# Side-chain replacements in a minibinder against a DUF4279 domain

A tryptophan in one of the target's strands is the most distinctive residue of this site, which also includes a second tryptophan and several basic side chains. The target was a DUF4279 domain-containing protein from Planctomycetota, and the binder a 94-residue minibinder. All structures and outcomes below were predicted by modelling, without experimental testing.

Target sequence: MNTSSSRIKPISTGIDLCIRSDSLDLEIVSFQLGIKPTSGFEKGQPYVGREKRGSEIVAVERVRPFGVWHFCTSESLHSNNVEDHVKLLVDALTPAKSAIARMIADPQFCVKITIWVLGYTFDLSAACLASLSSFAEQVTITCWENEEGNFM

Starting binder: ERKLKILIVPIDGDNGSRTVEVEVEVGEEPETPEELEELLVDELFDVLDEYADRFGLDGPFVVDIDGVFYISDNLYKFVVYVNDVIVIVHVRVR

The two are predicted to dock like this:
């Protein structure tokens, strides 16, 4: 960032890749993709959630009803340019294209991409669009306006 | 005097159009991500009580915050699980 710091908008653009399966093994998926997930869990894994009971928030013990493998580009890339995030994801996933294609074809797996866009408009090249379609059964785009004048 | 601007979108659902944007006033600015998480959990239950039908969610709700990312000054992204749904929550502290 070599521009005036007082004019730089907060960055909330990014991409989330989510893989869901009852048979998901976090280590196997991470190995097949060559990527460390941002978050995830396996079916049956215990966790402690929070539940509101009256006016109090209490800890409750639960188990995960399915497995999730999740990767987020905005953890490591701070750019409002959607194509930067697409390139990061595509570069990371291209070596694993066969593994992702097998997951997408498998009815036990659900592979989805969500793109978060700061602003009303953005540009994606035809090449970026084609690449994204290779890595998910569904792509969702959600636009969020910056509060510095875009939440009017 | 500080406000939380909360944007909630399920990422493992079928509808990207089910977005809820909420602004919440807080009495004290959180000093740590852990303090912000505690404020977020409290406010999330209020937001869910009012807007959960937009997400296809029914109570009672169990909330699990699995990750937090500092995106920029005053802007945080949380990976949140509400029952069986993965929800991304963006929070701006004003």
């Amino acid at each position: 960032m070599n521009t005036s710091s007082s004019r730089i908008k907060p960055i909330s653009t990014g991409i989330d890749l989510c893989i869901r399966s009852d048979s998901l093994d976090l280590e196997i998926v991470s190995f097949q993709l060559g990527i460390k997930p941002t978050s995830g869990f396996e079916k049956g894994q215990p966790y402690v959630g929070r539940e509101k009971r009256g006016s109090e928030i209490v800890a409750v013990e639960r188990v995960r009803p399915f497995g999730v493998w999740h990767f987020c580009t905005s953890e490591s890339l701070h750019s409002n340019n959607v194509e930067d995030h697409v390139k990061l994801l595509v570069d990371a996933l291209t070596p694993a294209k066969s593994a992702i294609a097998r997951m997408i074809a498998d009815p036990q797996f659900c592979v989805k991409i969500t793109i978060w866009v700061l602003g009303y408009t953005f540009d994606l090249s035809a090449a970026c669009l084609a690449s994204l379609s290779s890595f998910a059964e569904q792509v969702t785009i959600t636009c969020w306006e910056n509060e510095e004048g875009n939440f009017m | 005097e500080r406000k939380l601007k909360i944007l909630i979108v399920p990422i493992d659902g079928d509808n990207g159009s089910r977005t809820v944007e909420v602004e919440v006033e807080v009495g004290e600015e959180p000093e740590t991500p852990e303090e912000l998480e505690e404020l977020l959990v409290d406010e999330l239950f209020d937001v869910l009580d009012e807007y959960a039908d937009r997400f296809g969610l029914d109570g009672p709700f169990v909330v699990d915050i699995d990750g937090v990312f500092y995106i920029s000054d005053n802007l945080y992204k949380f990976v949140v699980y509400v029952n069986d749904v993965i929800v991304i929550v963006h929070v701006r502290v004003r």

Each variant was made from, and compared with, the running best, initially the starting binder. Replacements always refer to binder residues.

## The binder helix and the target's Arg50 strand

The first variant was Phe45→Trp/Val62→Gln. Phe45, in the binder's helix, lay against target Arg50, Glu51, Lys52 and Ile57, and loop residue Val62 against target Gly49, Val60 and Arg62. Predicted binding was greatly reduced. The complex could not be modelled reliably, so new contacts could not be assigned. Excess bulk at 45 or polarity at 62 may have been responsible.

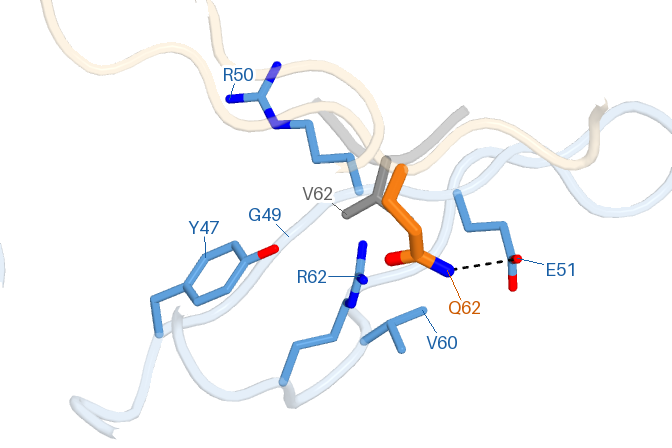
Val62→Gln near target Gly49, Val60 and Arg62, with the old side chain gray, the new one orange and target residues blue. In every panel, a dashed line is a polar contact in that particular model; only those that persist from model to model count as bonds in the text.

Glu37→Gln/Phe45→Ala removed a salt bridge from the helix to target Arg50, along with the ring that covered Arg50 to Lys52 and Ile57. Predicted binding was essentially unchanged. Gln37 made no persistent contact and Ala45 reached only Lys52. A new salt bridge from binder Asp42 to Lys52 may have offset the losses.

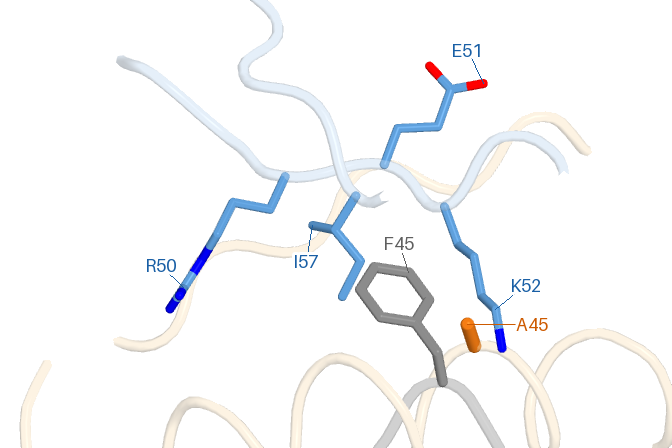
Phe45→Ala beside target Arg50, Glu51, Lys52 and Ile57.

In Glu21→Asn/Phe45→Leu, the same ring was replaced together with a strand 2 glutamate that hydrogen-bonded to target Trp144. The pair made little difference to predicted binding. Asn21 lost the bond, while Leu45 retained Glu51, Lys52 and Ile57, and the Asp42 bridge appeared again. An aromatic residue at 45 seemed dispensable.

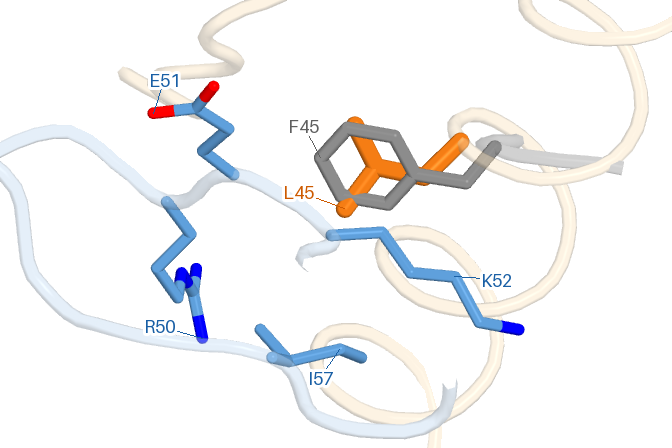
Phe45→Leu with target Arg50, Glu51, Lys52 and Ile57.

Leu7→Arg/Phe45→His combined another substitute for that ring with a change in strand 1, where Leu7 touched target Trp116 and Trp144. Predicted binding held level. Arg7 gave up Trp116 but kept Trp144 and hydrogen-bonded to target Thr142 and the Cys143 backbone. His45 bonded to the Arg50 backbone and kept the ring's other neighbours. Polar gains may have balanced lost hydrophobic contact.

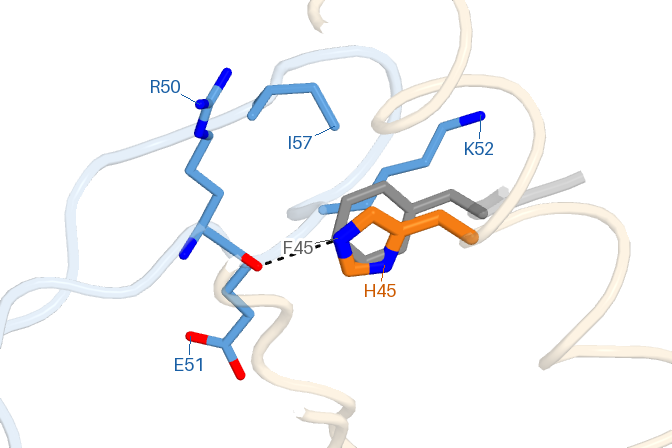
Phe45→His alongside target Arg50, Glu51, Lys52 and Ile57.

## The binder's first loop and the sheet around target Asp16

Asp12→Trp/Lys77→Arg altered a loop aspartate paired with target Arg20 and a strand 4 lysine that paired with target Asp16 and contacted Cys72 and Ser74. Predicted binding stayed about the same. Trp12 rested on target Cys18, Arg20 and Lys112, perhaps trading charge pairing for buried surface, while Arg77 preserved the salt bridge to Asp16.

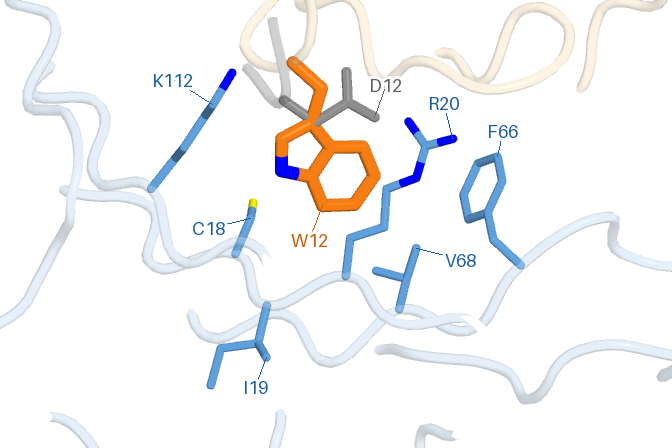
Asp12→Trp near target Cys18, Arg20 and Lys112.

Next came Ile11→Met/Asp42→Arg. Binder Ile11 sat on target Cys18 and Thr114, and Asp42, in the helix, only grazed target Ile57. No clear change in predicted binding followed. Met11 contacted Asp16 and Cys18, and Arg42 leaned on Ile57. Both positions appeared to accept a longer, flexible side chain.

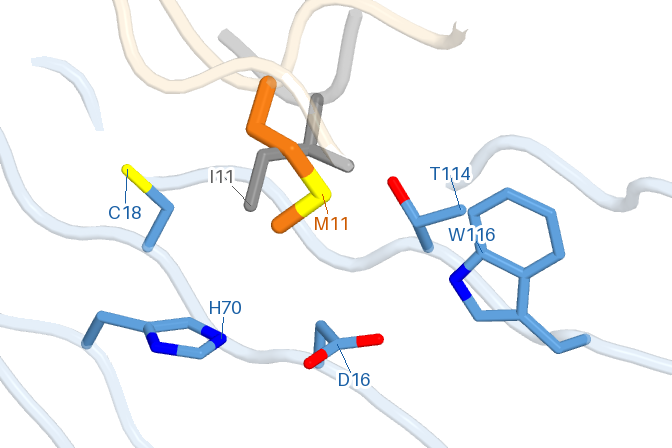
Ile11→Met among target Asp16, Cys18 and Thr114.

## The edges of the site and the centre of the sheet

Ile71→Val shortened a strand 3 residue that was in marginal contact with target Ile11, Ser12 and His78. This left predicted binding unchanged. Val71 settled against target Ile11, and the missing carbon had probably contributed little.

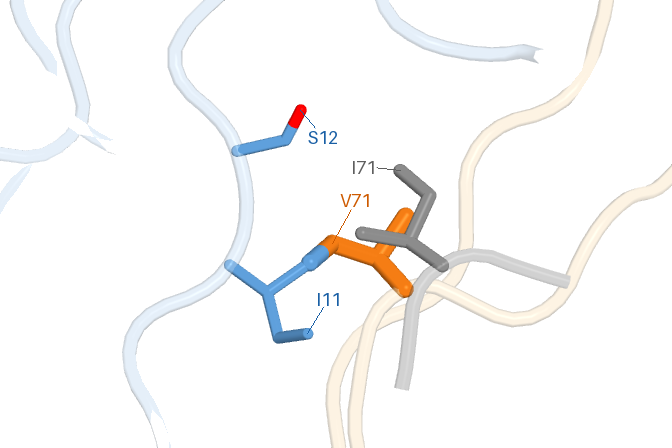
Ile71→Val next to target Ile11 and Ser12.

Glu37→Asn removed the helix glutamate's salt bridge to target Arg50, this time with no accompanying replacement. Predicted binding was again comparable to the running best. Asn37 hardly reached Arg50, suggesting that the bridge was expendable, perhaps because binder Glu38 paired with the same arginine.

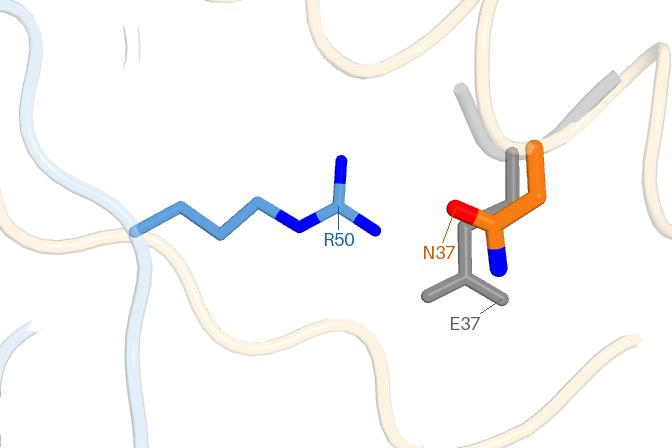
Glu37→Asn opposite target Arg50.

Val63→Glu/Ile88→Trp involved strands 3 and 5. Val63 shared a backbone hydrogen bond with target Arg50, and Ile88 touched target Asp16 and Trp116. Predicted binding was reduced, and the starting binder remained the running best. Glu63 kept the backbone bond, and Trp88 extended to target His70 and Thr114, but the Glu38 bridge to Arg50 was lost. The indole may have crowded the sheet, or glutamate may have suited the strand less well than valine.

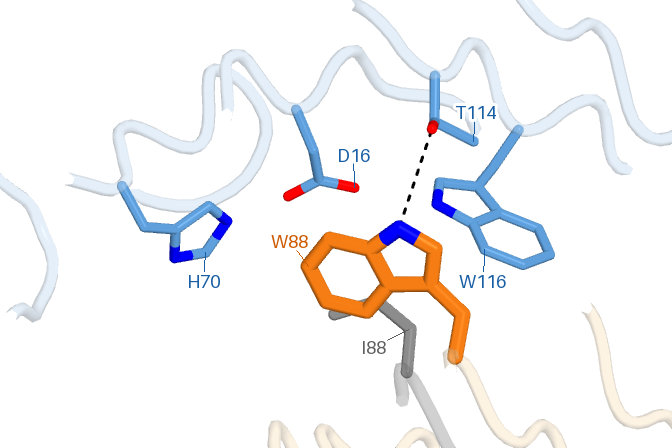
Ile88→Trp amid target Asp16, His70, Thr114 and Trp116.

## The binder termini and the loops flanking the site

Lys5→Arg/Arg94→Asn changed both ends of the binder. Lys5 brushed target Trp144 and Glu147, while the terminal Arg94 formed a salt bridge with Glu147. Predicted binding improved, and this variant became the running best. Arg5 only skimmed Glu147, Asn94 had no lasting contact, and binder Glu21 lost its bond to Trp144. The contacts did not explain the gain, and neither replacement was tested alone.

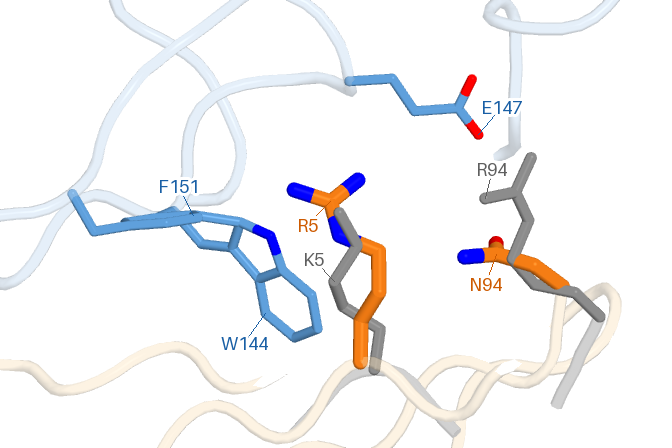
Lys5→Arg/Arg94→Asn near target Trp144, Glu147 and Phe151.

Asp73→Glu lengthened a loop residue that had no regular partner on the target. Predicted binding was unaffected. Glu73 likewise found no partner, as might be expected of a side chain facing solvent, although binder Glu21 regained its bond to target Trp144.

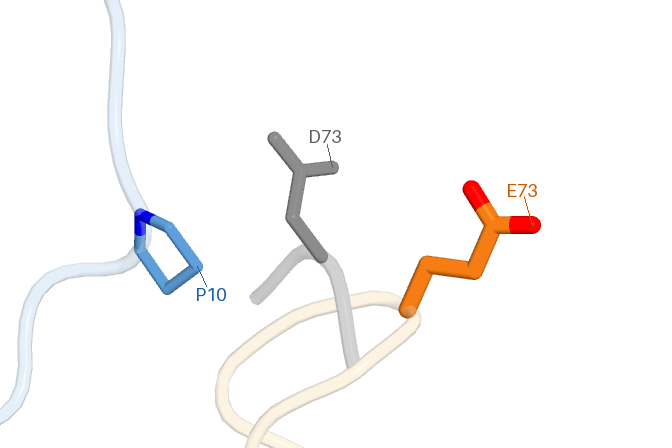
Asp73→Glu in the vicinity of target Pro10.

In the running best, strand 3 residue Asp66 lightly touched target Ser39 and Gly40, and strand 4 residue Leu75 lightly touched target Ser12 and Trp144. With Asp66→Glu/Leu75→Phe, predicted binding was largely unchanged. Glu66 formed a salt bridge with target Arg64, and Phe75 lay against target Ile11, Ser12 and Trp144. These added contacts may have been too exposed to matter.

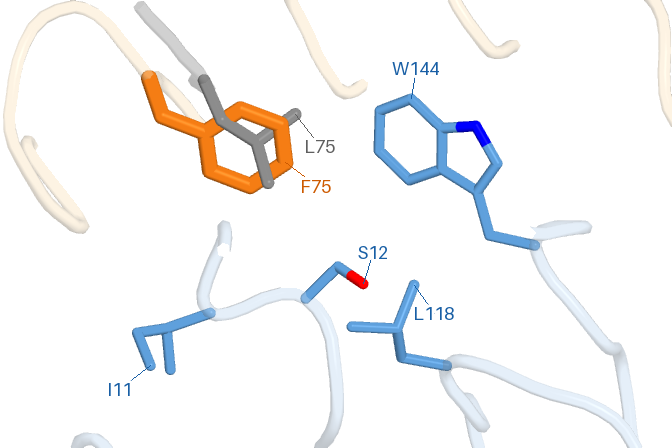
Leu75→Phe with target Ile11, Ser12 and Trp144.

## Binder strand 5, its neighbours and the helix

Ile88→Arg/Val91→Thr changed two strand 5 residues, of which Ile88 contacted target Asp16 and Val91 stayed clear of the target. The result was reduced predicted binding. Arg88 paired with Asp16, hydrogen-bonded to target Ser74 and touched Gly14 and Trp116, while binder Val79 lost target His70. As with tryptophan, a larger side chain may have fitted poorly at 88, although Thr91, still away from the target, could have disturbed the binder's fold.

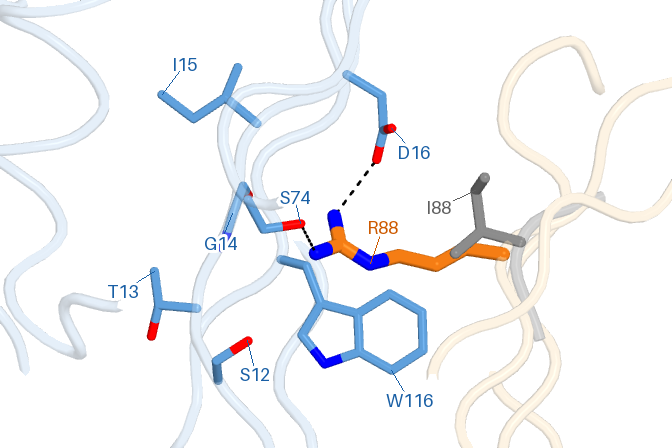
Ile88→Arg among target Gly14, Asp16, Ser74 and Trp116.

Glu38→Asp shortened the other helix residue that was salt-bridged to target Arg50. Predicted binding showed no appreciable change. Asp38 kept the bridge, so the flexible arginine could apparently meet either acid.

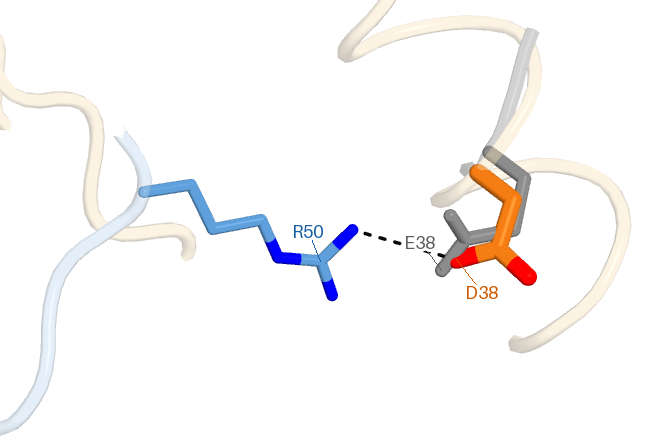
Glu38→Asp facing target Arg50.

Ile71→Leu/Asp84→Asn followed. Ile71 now touched target Ser12. Asp84, in the loop before strand 5, hydrogen-bonded to target Tyr47, paired with Arg64 and lay against Pro65 and Phe66. Predicted binding was improved, and both replacements were carried forward. Leu71 made only glancing contacts, while Asn84 kept the same neighbours and hydrogen-bonded to Tyr47 and Arg64. A neutral amide may be easier to bury among these rings than a carboxylate, but the contribution of Leu71 was not separated.

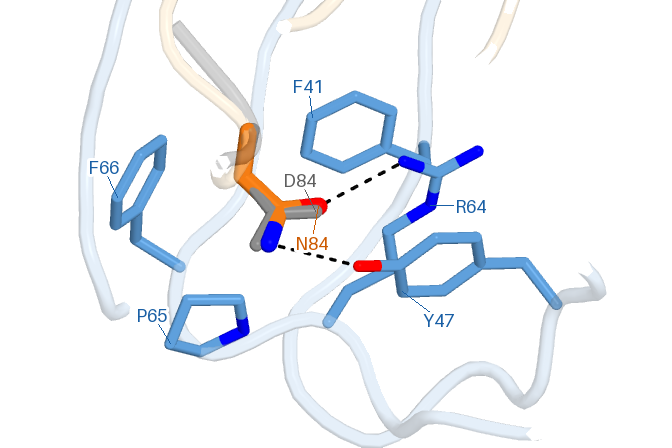
Asp84→Asn surrounded by target Phe41, Tyr47, Arg64, Pro65 and Phe66.

His90→Phe replaced the strand 5 residue lying against target Trp116 and Trp144. This improved predicted binding and gave a new running best. Phe90 contacted the same tryptophans, and its nonpolar ring probably suited them better than the polar imidazole. Backbone hydrogen bonds also appeared from binder Gly13 to target Gln138 and from binder Leu71 to target Ile11, suggesting a small adjustment in fit.

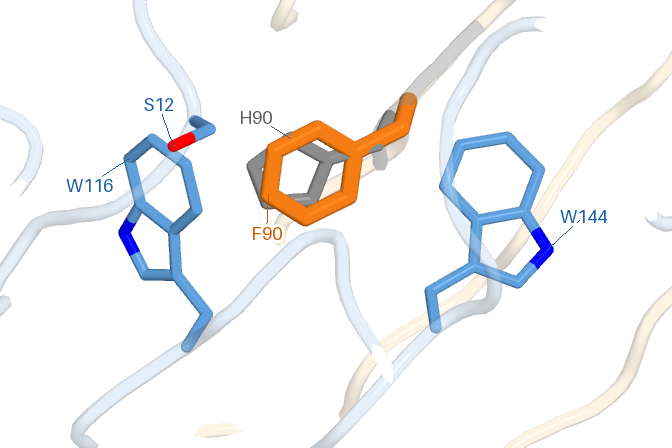
His90→Phe against target Trp116 and Trp144.

Val85→Trp enlarged a strand 5 residue at the fringe of target Phe66. Predicted binding was reduced. Trp85 made no consistent target contact, and binder Gly13 lost its backbone bonds to target Lys112 and Gln138. The bulky ring may have acted indirectly, by displacing the binder's first loop.

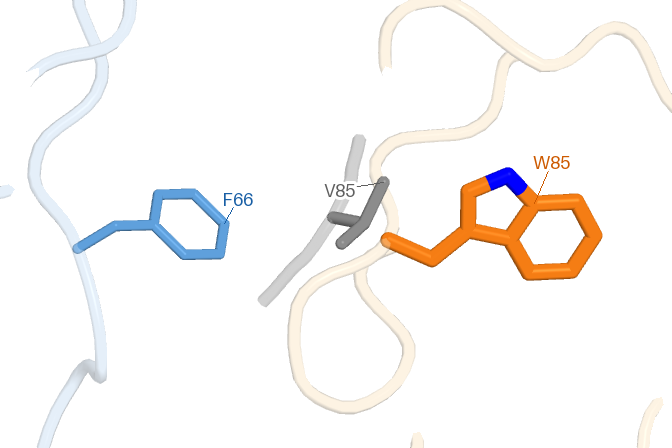
Val85→Trp near target Phe66.

Lys77→Met removed the charge from a strand 4 residue that paired with target Asp16 and rested on Trp116. Predicted binding was reduced relative to the running best. The binder shifted on the target, with Met77 moving to target Cys72, Ser74 and Glu75, and binder Asp12 leaving Cys18 and Arg20. Since arginine had kept the bridge and been tolerated, the positive charge probably helped to position the binder.

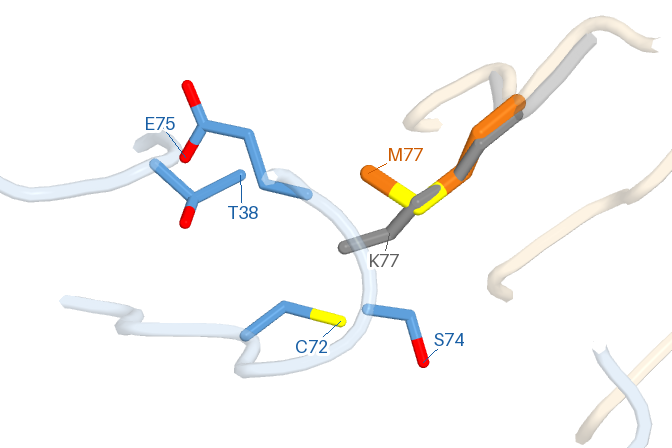
Lys77→Met near target Cys72, Ser74 and Glu75, with the old binder overlaid on the new pose.

## The interface as a whole

The best design overall carried Lys5→Arg/Ile71→Leu/Asp84→Asn/His90→Phe/Arg94→Asn. Its predicted binding was greatly improved over that of the starting binder, and its interface was modelled with confidence.

Final binder: ERKLRILIVPIDGDNGSRTVEVEVEVGEEPETPEELEELLVDELFDVLDEYADRFGLDGPFVVDIDGVFYLSDNLYKFVVYVNNVIVIVFVRVN

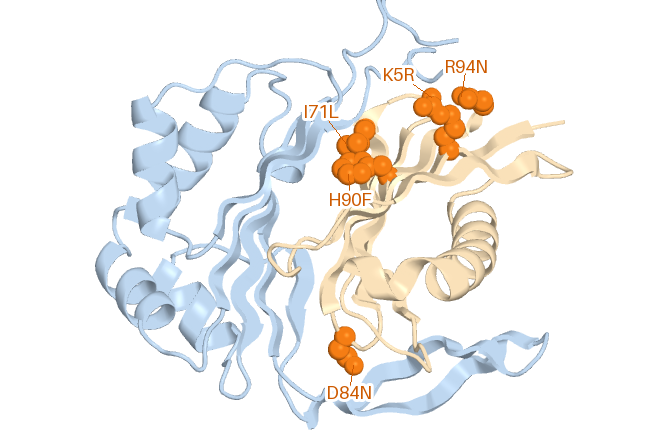
The final complex, with the target pale blue, the binder pale orange and side chains that differ from the start shown as orange spheres.

The predictions favored a nonpolar aromatic ring at binder position 90, against target Trp116 and Trp144, and a positive charge at 77, opposite target Asp16. These were the positions best supported by single replacements. A neutral amide at 84, beside target Tyr47 and Arg64, was favored jointly with Leu71, and Arg5 jointly with Asn94. Backbone hydrogen bonds from binder Gly13, Val63 and Leu71 also joined the chains in the final model.

The helix was more permissive. Position 37 did not need a charge, 38 accepted either acid, and 45 accepted alanine, leucine or histidine in paired replacements. Extra contacts at positions 66 and 75 brought no predicted benefit.

The predictions argued against removing the charge at 77, placing tryptophan at 85, or combining Trp45 with Gln62. They also favored keeping a compact hydrophobic residue at 88, although both larger substitutes were tested only alongside another replacement.